Student: The target is a DUF892 family protein from Natrialbaceae: MNIETLEDSFGFQLQHAYYVERTHVELLAEMAADAASDELAEAFATHRDETERQVERLEDVFAALGRRPRASRSRAADGLAESRRSRTADGESPPEYVDLEIGLTAERLEIRSYEGLLTLAGRLAYADDIVEPLEENLEEERTTLQRLEGLETETSITGSLETGRP

The starting binder is a nanobody, numbered sequentially along its chain: DVQLVESGGGLVQPGGSLRLSCAASGFTFRLYAMGWFRQAPGKEREFIGAILAFTGGTFYAVSEKGRFTISRDNSKNTLYLQMNSLRPEDTAVYYCAAGRFGEVDIEDFDYWGQGTLVTVSS

Folding the sequences together gives this model.
Amino acid sequence: MNIETLEDSFGFQLQHAYYVERTHVELLAEMAADAASDELAEAFATHRDETERQVERLEDVFAALGRRPRASRSRAADGLAESRRSRTADGESPPEYVDLEIGLTAERLEIRSYEGLLTLAGRLAYADDIVEPLEENLEEERTTLQRLEGLETETSITGSLETGRP
Amino acid sequence: DVQLVESGGGLVQPGGSLRLSCAASGFTFRLYAMGWFRQAPGKEREFIGAILAFTGGTFYAVSEKGRFTISRDNSKNTLYLQMNSLRPEDTAVYYCAAGRFGEVDIEDFDYWGQGTLVTVSS
């Protein structure tokens, strides 16, 4: 794959990540507000605040590339938000396992997205002002995934929720 | 309801300065990119500049660089445009706009104010 194709792939994946993180700020706020357990509510609220900083880091990455921020729609992120909304169409909060499942799925997808960005950044030999923000975002997503997996195995709401199941 | 309300327009002499404000309500202001546009009589609406939601990075039309400064105060839900060294060609209705996805091109702004008139005349 030539350099121009690698740069295009990085740019598209960056724009995709930007869309995802901006969409997740609102999603996490809703899930934090709806969570019945204090531990789950705190996990979502903490990650909402992290996600706002992750959007800021992505704006810094665009700036380091000399580009304006662009967002490319993620159908996966839209699907998660739509799935949640279909479970709340009557104004009721979804069962807590729904939001936990959504969070687990979102984090796994985001981890793969940032790993891809970092692989491309390495092949393009991008400097630390691009690489470090992406690494920080990835580490926060990994930490959040571990926290949610721990909650999945510990809560009385998880009788049918097992580690690694969608 | 989303509302964007511009203020601070008026009559000013060439070489003068004005500061425009845009008060925002009905949405989470800190999450939106904000922009300023203007429309002179008989012309199409034109981009002046924009400011990002999170870093506060600014972008200006090439012709306006150096005379106009965009800023925002997230604690007051307010966008500002400082205009210096005004010329008769700056006479226009000035609009603020808000973009849900943080993008700053003209087609990316979802909400618009009603505008404030700036007249630069001797």

Tutor: All the structures and binding effects we discuss are computed predictions, not measurements.

Student: The binder's Gly102 only grazes the target's Tyr18, Arg22 and Pro69. How does G102D change predicted affinity?

Tutor: It probably lowers it sharply. The variant has no reliable bound pose. Aspartate adds bulk and charge where there may be little room for either.

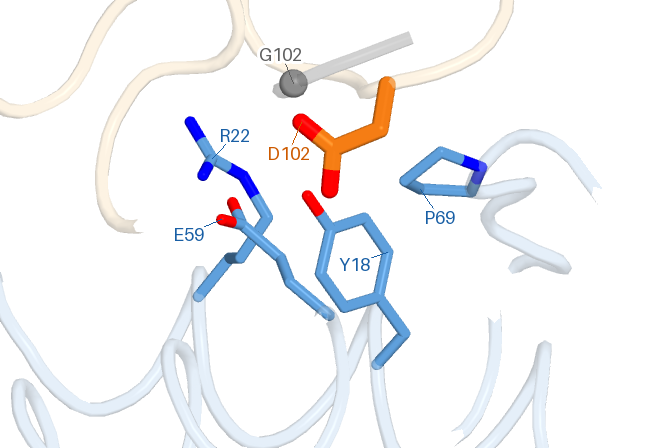
G102D overlaid on the parent's pose near target Tyr18, Arg22, Glu59 and Pro69, with the old residue gray, the new one orange and the target's residues blue. Throughout, dashed lines are the polar contacts of just the one model drawn; the text goes by what most predictions agree on, which may be fewer bonds.

Student: Is binding expected to be lost with G102A, a smaller substitution at that same glycine?

Tutor: Yes, predicted binding declines steeply, again without a dependable pose. Since even a methyl group is costly, charge alone can't explain both results. The CDR3 loop probably needs glycine's small size or backbone freedom.

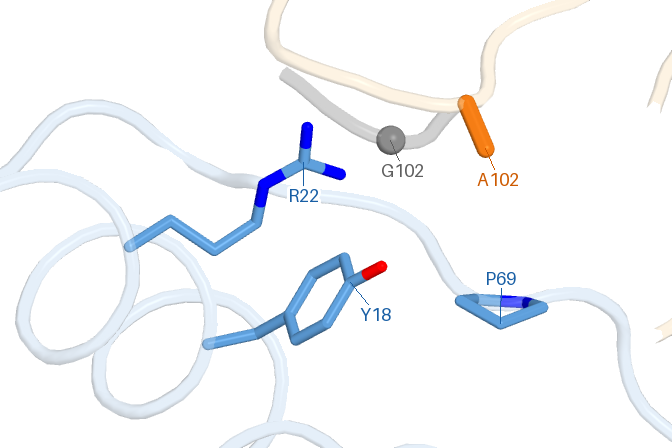
G102A beside target Tyr18, Arg22 and Pro69.

Student: Leu31, in CDR1, rests against the target's Val25 and Glu52, and its backbone hydrogen-bonds to Arg22. Is L31I neutral for modelled binding?

Tutor: No, it's predicted to be very detrimental, and no convincing complex emerges. Isoleucine matches leucine in size but branches closer to the backbone, which may spoil the fit in this parent.

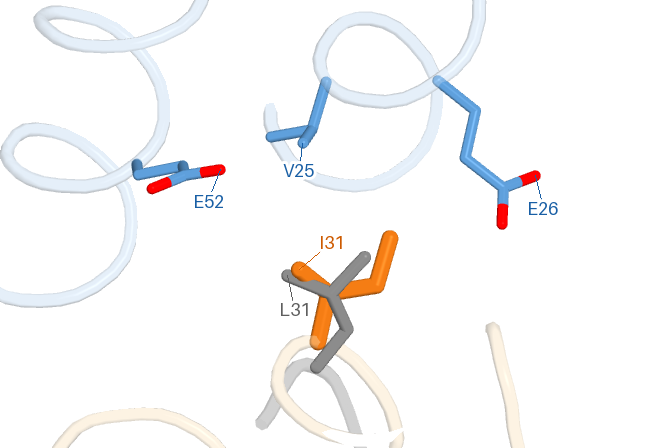
L31I with target Val25, Glu26 and Glu52.

Student: The binder's Phe59 lies against the target's Arg68. What does F59Q do to predicted affinity?

Tutor: It probably lowers it greatly, and the binder's placement becomes uncertain. An aromatic ring offers a broad, flat surface for arginine to lie on, which flexible, polar glutamine presumably can't replace.

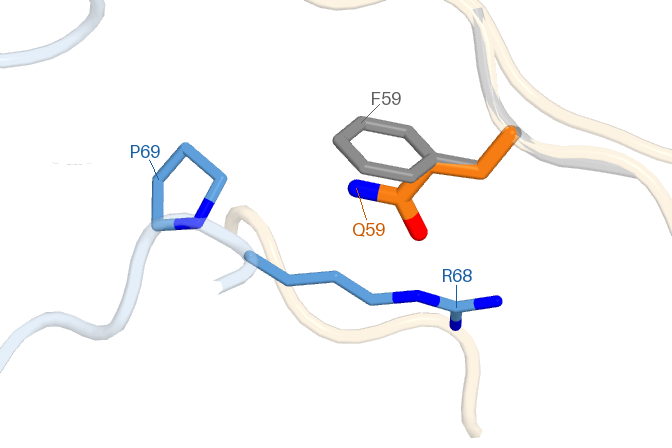
F59Q superimposed on the parent's pose, with target Arg68 and Pro69.

Student: Glu103, in CDR3, sits against the target's Arg70 and Ala71, forming a salt bridge with the arginine and a hydrogen bond to the alanine's backbone. Does E103D cost binding in the model?

Tutor: Yes, computed binding falls a long way, with no trustworthy pose. The charge is unchanged, so reach is the likely issue: aspartate is one carbon shorter and may not span the gap to that target loop.

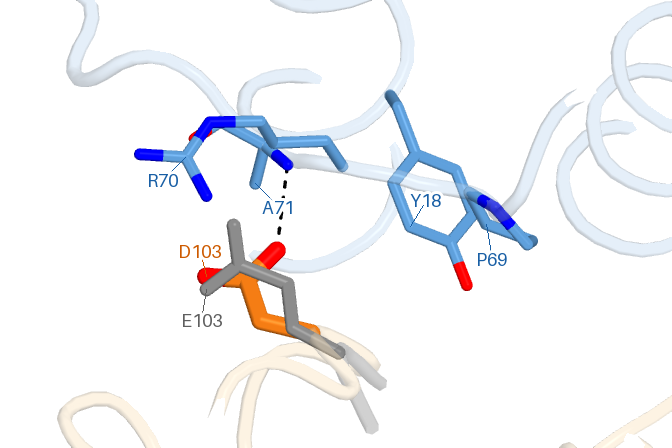
E103D near target Tyr18, Pro69, Arg70 and Ala71.

Student: Ala53, in CDR2, makes only glancing contact with the target's Arg22 and Glu59. Is A53Y a neutral change?

Tutor: No, it's expected to harm binding severely. The variant finds no clear position on the target, perhaps because a tyrosine ring is too large for the space alanine occupies.

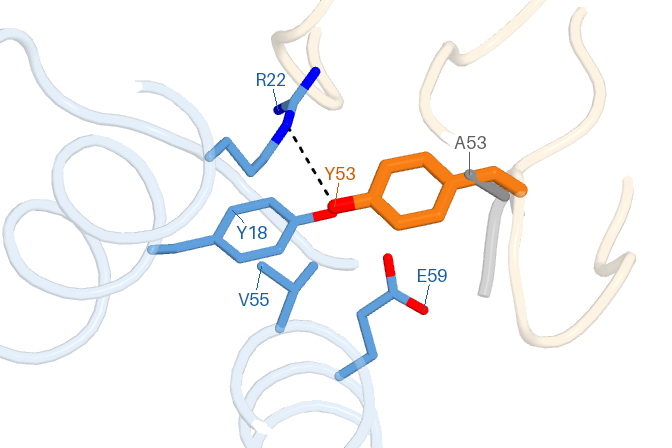
A53Y among target Tyr18, Arg22, Val55 and Glu59.

Student: The binder's Thr55 touches the target's Glu56 and Glu59, hydrogen-bonding to Glu59 through both backbone and side chain. How does T55S change predicted affinity?

Tutor: It probably raises it, and this variant becomes the parent. Ser55 keeps the bonds and packing with Glu59 but leaves Glu56, while the binder's Phe54 loses its backbone hydrogen bond to Glu59. Those losses don't explain a gain, though keeping the hydroxyl without threonine's methyl may ease the fit against the helix.

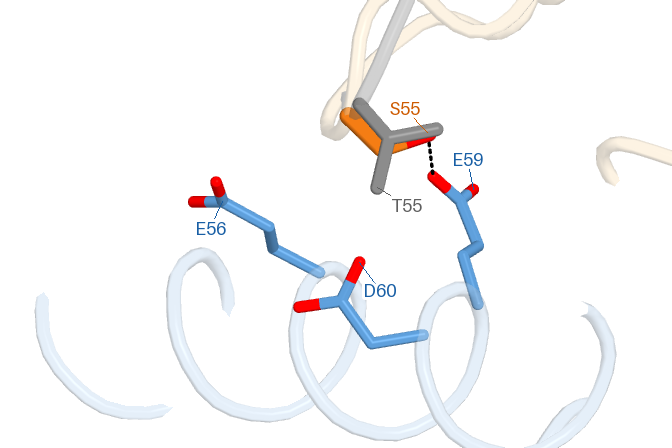
T55S alongside target Glu56, Glu59 and Asp60.

Student: The binder's Glu107 has no lasting contact with the target. Is binding likely to be lost with E107D?

Tutor: No, it's predicted to stay about the same. Asp107 makes no steady contact either, so shortening this acid plausibly matters little. The parent keeps Glu107.

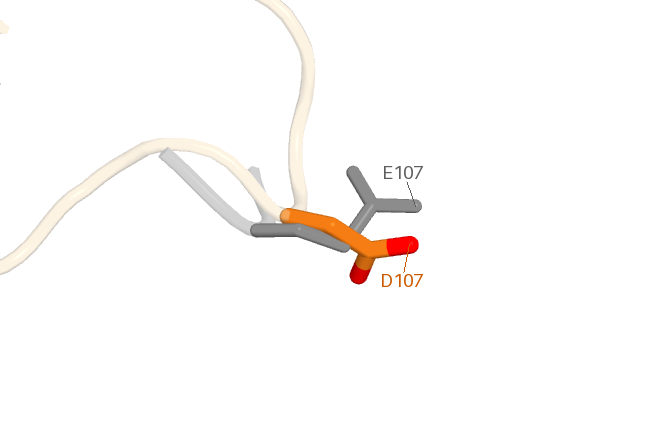
E107D, with no target residue near enough to draw.

Student: Its neighbor Ile106 also lacks a steady partner on the target. Is I106E neutral as far as modelled binding goes?

Tutor: No, it's predicted to be beneficial, and it joins T55S in the parent. Glu106 forms no persistent contact, so the interface doesn't explain the gain. A charged side chain might simply suit this part of CDR3 better than a hydrophobic one.

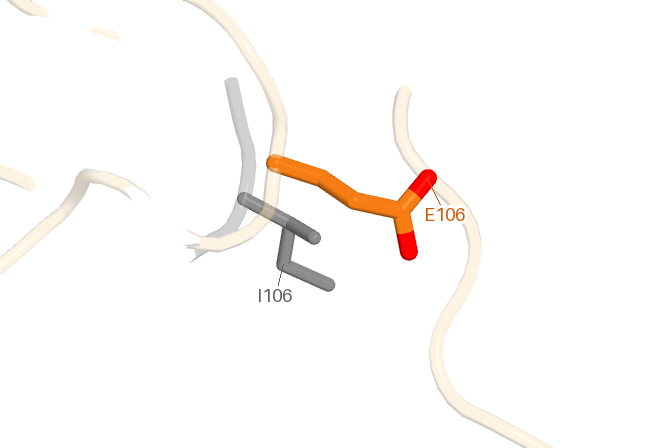
I106E, with no target residue within drawing range.

Student: The binder's Leu52 nestles against the target's Glu59 and Pro69. How does predicted affinity respond to L52R?

Tutor: It probably drops a great deal. Arg52 forms salt bridges with the target's Glu59 and Asp60, and lies against Glu56 while hydrogen-bonding to its backbone. But the pose shifts: the binder's Arg30 gains a salt bridge to Glu26, and the backbones of Phe54 and Ser55 bond to Glu56. Meanwhile the target's Glu59 loses its packing with Phe54 and its hydrogen bonds with Ser55. The new charge pairs apparently can't make up for the original fit.

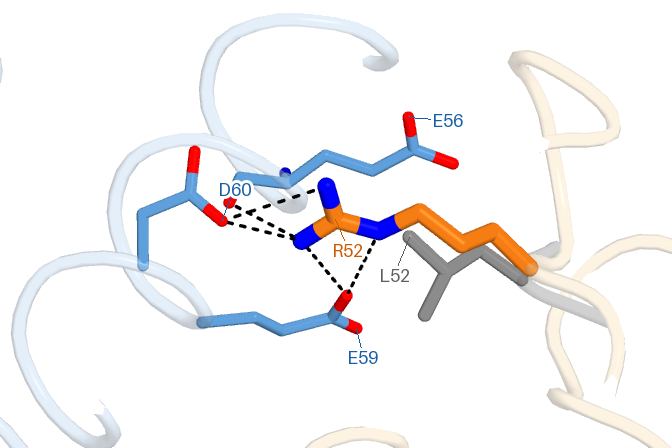
L52R with target Glu56, Glu59 and Asp60, the parent overlaid on the variant's pose.

Student: Val104, in CDR3, leans on the target's Arg68. Is modelled binding lost with V104W?

Tutor: Yes, it's predicted to decline heavily. Trp104 still meets Arg68, and the binder's Phe101 gains contact with Ala71. However, backbone hydrogen bonds from Phe101 and Gly102 to the target's Arg22 and Tyr18, respectively, disappear, as does Phe54's packing with Glu59. The large ring may push the loop out of place.

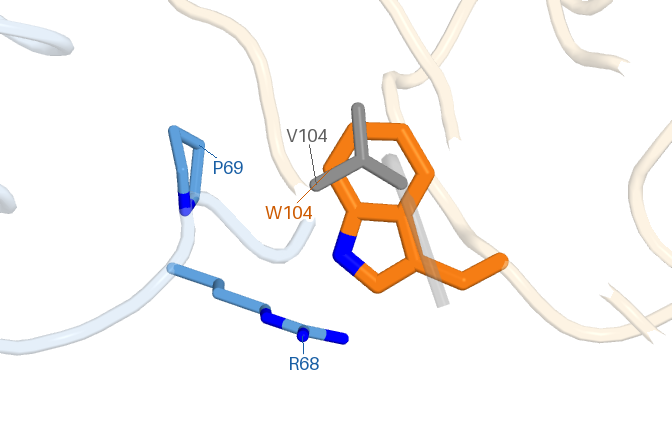
V104W next to target Arg68 and Pro69.

Student: The parent's Ser55 touches and hydrogen-bonds to the target's Glu59. Is S55E a neutral substitution?

Tutor: No, it's strongly detrimental to predicted binding, leaving no credible pose. It removes the hydroxyl and brings a longer, negative side chain toward the target's Glu56, Glu59 and Asp60, so both crowding and repulsion are plausible.

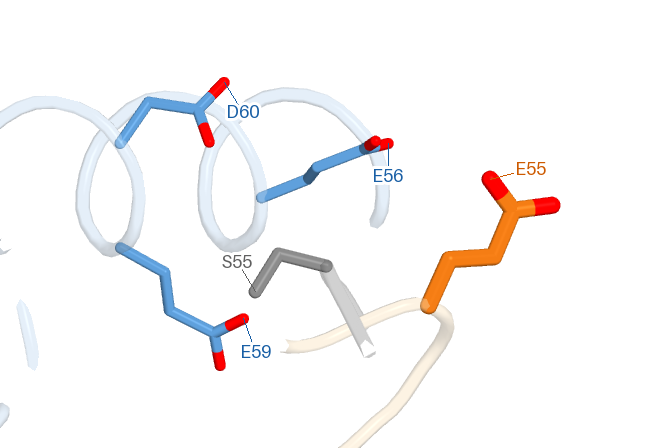
S55E placed on the parent's pose beside target Glu56, Glu59 and Asp60.

Student: The binder's Asp105 forms salt bridges with the target's Arg68 and Arg70. How does D105W change computed affinity?

Tutor: It probably lowers it substantially. Trp105 lies against Arg68, and the binder's Phe54 picks up contact with Arg22, but tryptophan can't form salt bridges. In this parent, an acid seems to serve the target's basic loop better than added surface does.

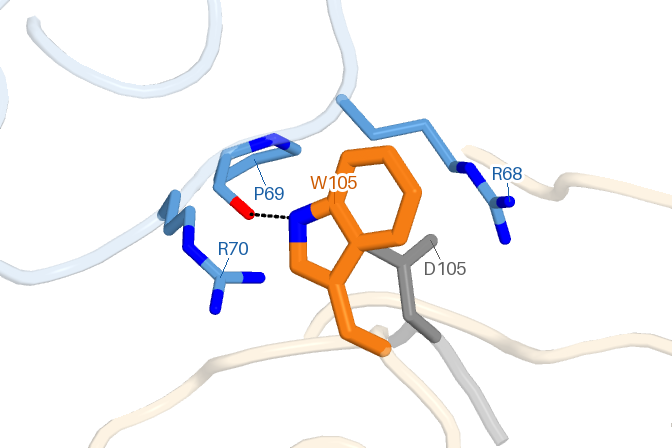
D105W by target Arg68, Pro69 and Arg70.

Student: In this parent, Leu31 touches the target's Val25 and bonds to Arg22 through its backbone. Would binding be expected to fall with L31W?

Tutor: No, a gain is predicted, and L31W is carried forward with T55S and I106E. Trp31 keeps the backbone bond, spreads across the target's Val25, Glu26 and Ala29, and hydrogen-bonds to Glu52. The binder's Phe54 and Arg100 now press against Arg22, although Arg100 thereby brings like charges close. Phe101 loses its backbone bond to Arg22, and Asp105 its salt bridge to Arg68. The broad ring and its NH donor probably outweigh those costs.

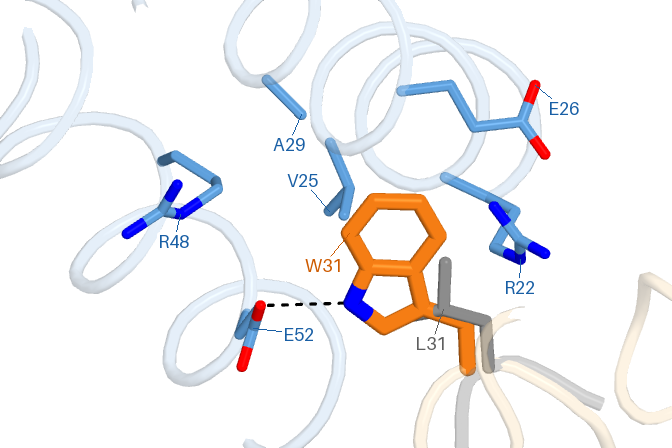
L31W with target Arg22, Val25, Glu26, Ala29, Arg48 and Glu52.

Student: The binder's Phe54 is now surrounded by the target's Arg22, Glu52, Val55, Glu56 and Glu59. Is F54R neutral?

Tutor: No, predicted binding is far poorer, with no well-defined complex. Despite the glutamates, this patch probably favors a ring that can lie against valine and the carbon stems of the charged residues. The target's Arg22 may also repel another arginine.

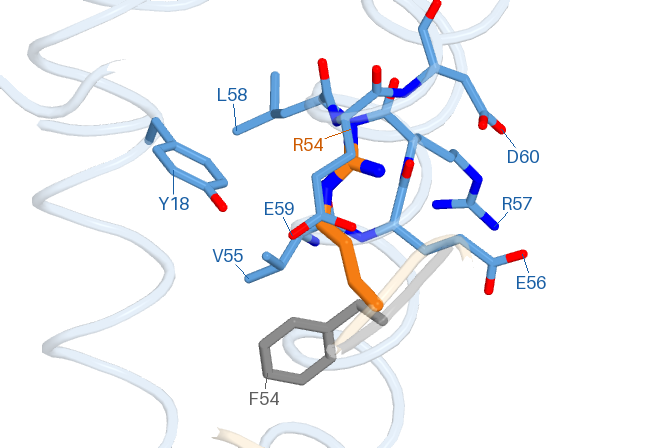
F54R overlaid on the parent's pose, with target residues including Tyr18, Val55, Glu56 and Glu59.

Student: Returning to the binder's Ser55 and its hydrogen bonds to Glu59, what does S55R do to expected affinity?

Tutor: It probably lowers it drastically, and no pose can be trusted. Long side chains of either charge fare badly here, and serine beats threonine, which suggests that a compact hydroxyl matters more than complementing the target's charge.

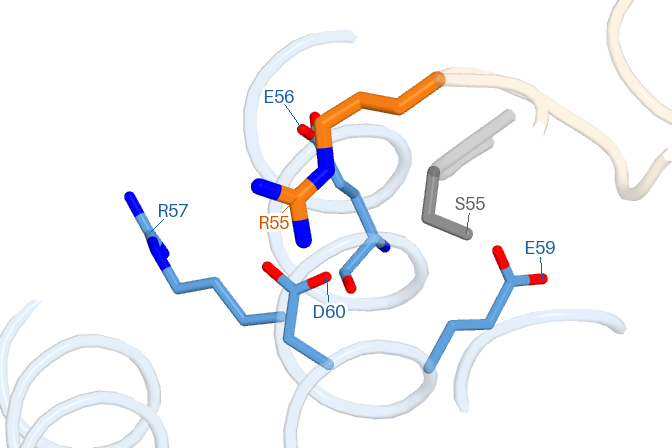
S55R superimposed on the parent's pose near target Glu56, Arg57, Glu59 and Asp60.

Student: F54A removes the binder's ring from between the target's Arg22 and the helix bearing Val55. Is binding lost in the prediction?

Tutor: Yes, modelled binding declines sharply, and the binder has no settled placement. Alanine adds neither charge nor bulk, which strengthens the inference that the ring's own packing is what counts.

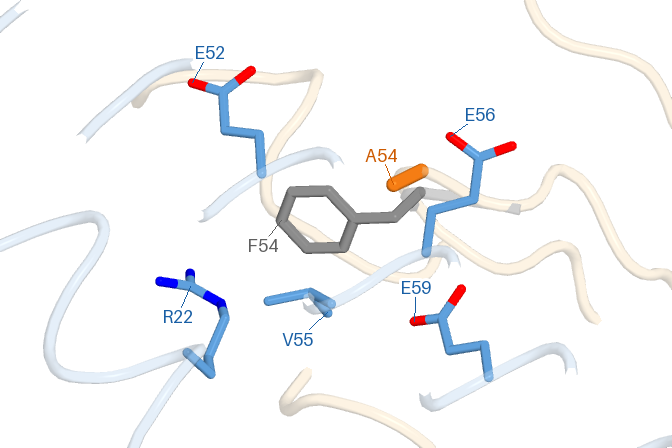
F54A set on the parent's pose, with target Arg22, Glu52, Val55, Glu56 and Glu59.

Student: The binder's Trp31 covers the target's Val25, Glu26 and Ala29, with hydrogen bonds to Arg22 and Glu52. Is W31I a neutral change?

Tutor: No, it's detrimental to predicted binding, so Trp31 stays. Ile31 retains the backbone bond to Arg22 and touches Val25 and Glu26, but loses Ala29 and the bond to Glu52. Elsewhere, the binder's Phe101 and Asp105 regain their bonds to Arg22 and Arg68, and Arg100's charge is no longer close to Arg22, while Phe54 leaves Arg22 and Phe59 leaves Pro69. Isoleucine does give a pose in this parent, unlike in the starting design, but it seems to lack the reach and hydrogen bonding that favor tryptophan.

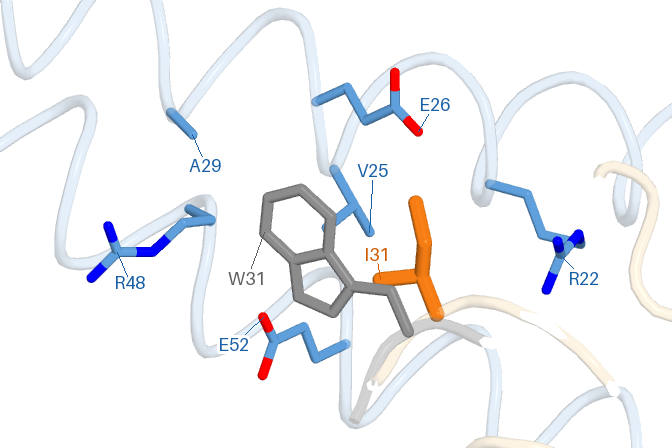
W31I beside target Arg22, Val25, Glu26, Ala29, Arg48 and Glu52.

Student: Which variant ranks highest overall?

Tutor: The one combining L31W, T55S and I106E, which has a confidently modelled interface and is predicted to bind far better than the starting design: DVQLVESGGGLVQPGGSLRLSCAASGFTFRWYAMGWFRQAPGKEREFIGAILAFSGGTFYAVSEKGRFTISRDNSKNTLYLQMNSLRPEDTAVYYCAAGRFGEVDEEDFDYWGQGTLVTVSS

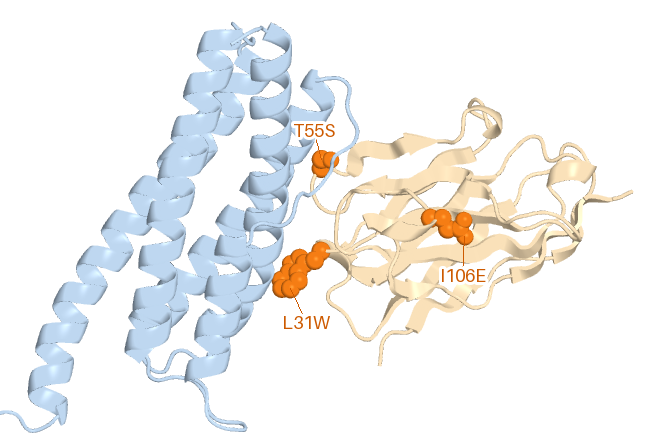
The whole final complex, with the target pale blue, the binder pale orange and the side chains that differ from the start as orange spheres.

Student: What does this target want from a binder?

Tutor: Against the target's helices, the predictions favor aromatic packing: tryptophan at binder position 31, covering Val25 and Ala29 and bonding to Glu52, and phenylalanine at 54, beside Val55. Around the target's Glu59 they favor a close fit, with leucine at 52, a small alanine at 53 and serine's hydroxyl at 55.

Toward the target's loop from Arg68 to Ala71, they prefer the binder's Phe59, a compact Val104 and the full reach of Glu103. Gly102, whose backbone bonds to the target's Tyr18, is best left without a side chain. Aspartate is preferred to tryptophan at 105, though its salt bridges aren't evident in the final complex, and glutamate to isoleucine at 106, away from direct contact.

The predictions disfavor added bulk at 53, 102 and 104, isoleucine at 31, long charged residues at 55, and removing the rings at 54 or 59. They also argue against matching charge at the expense of shape: although the target's helix is acidic, arginine at 52, 54 or 55 is expected to weaken binding greatly.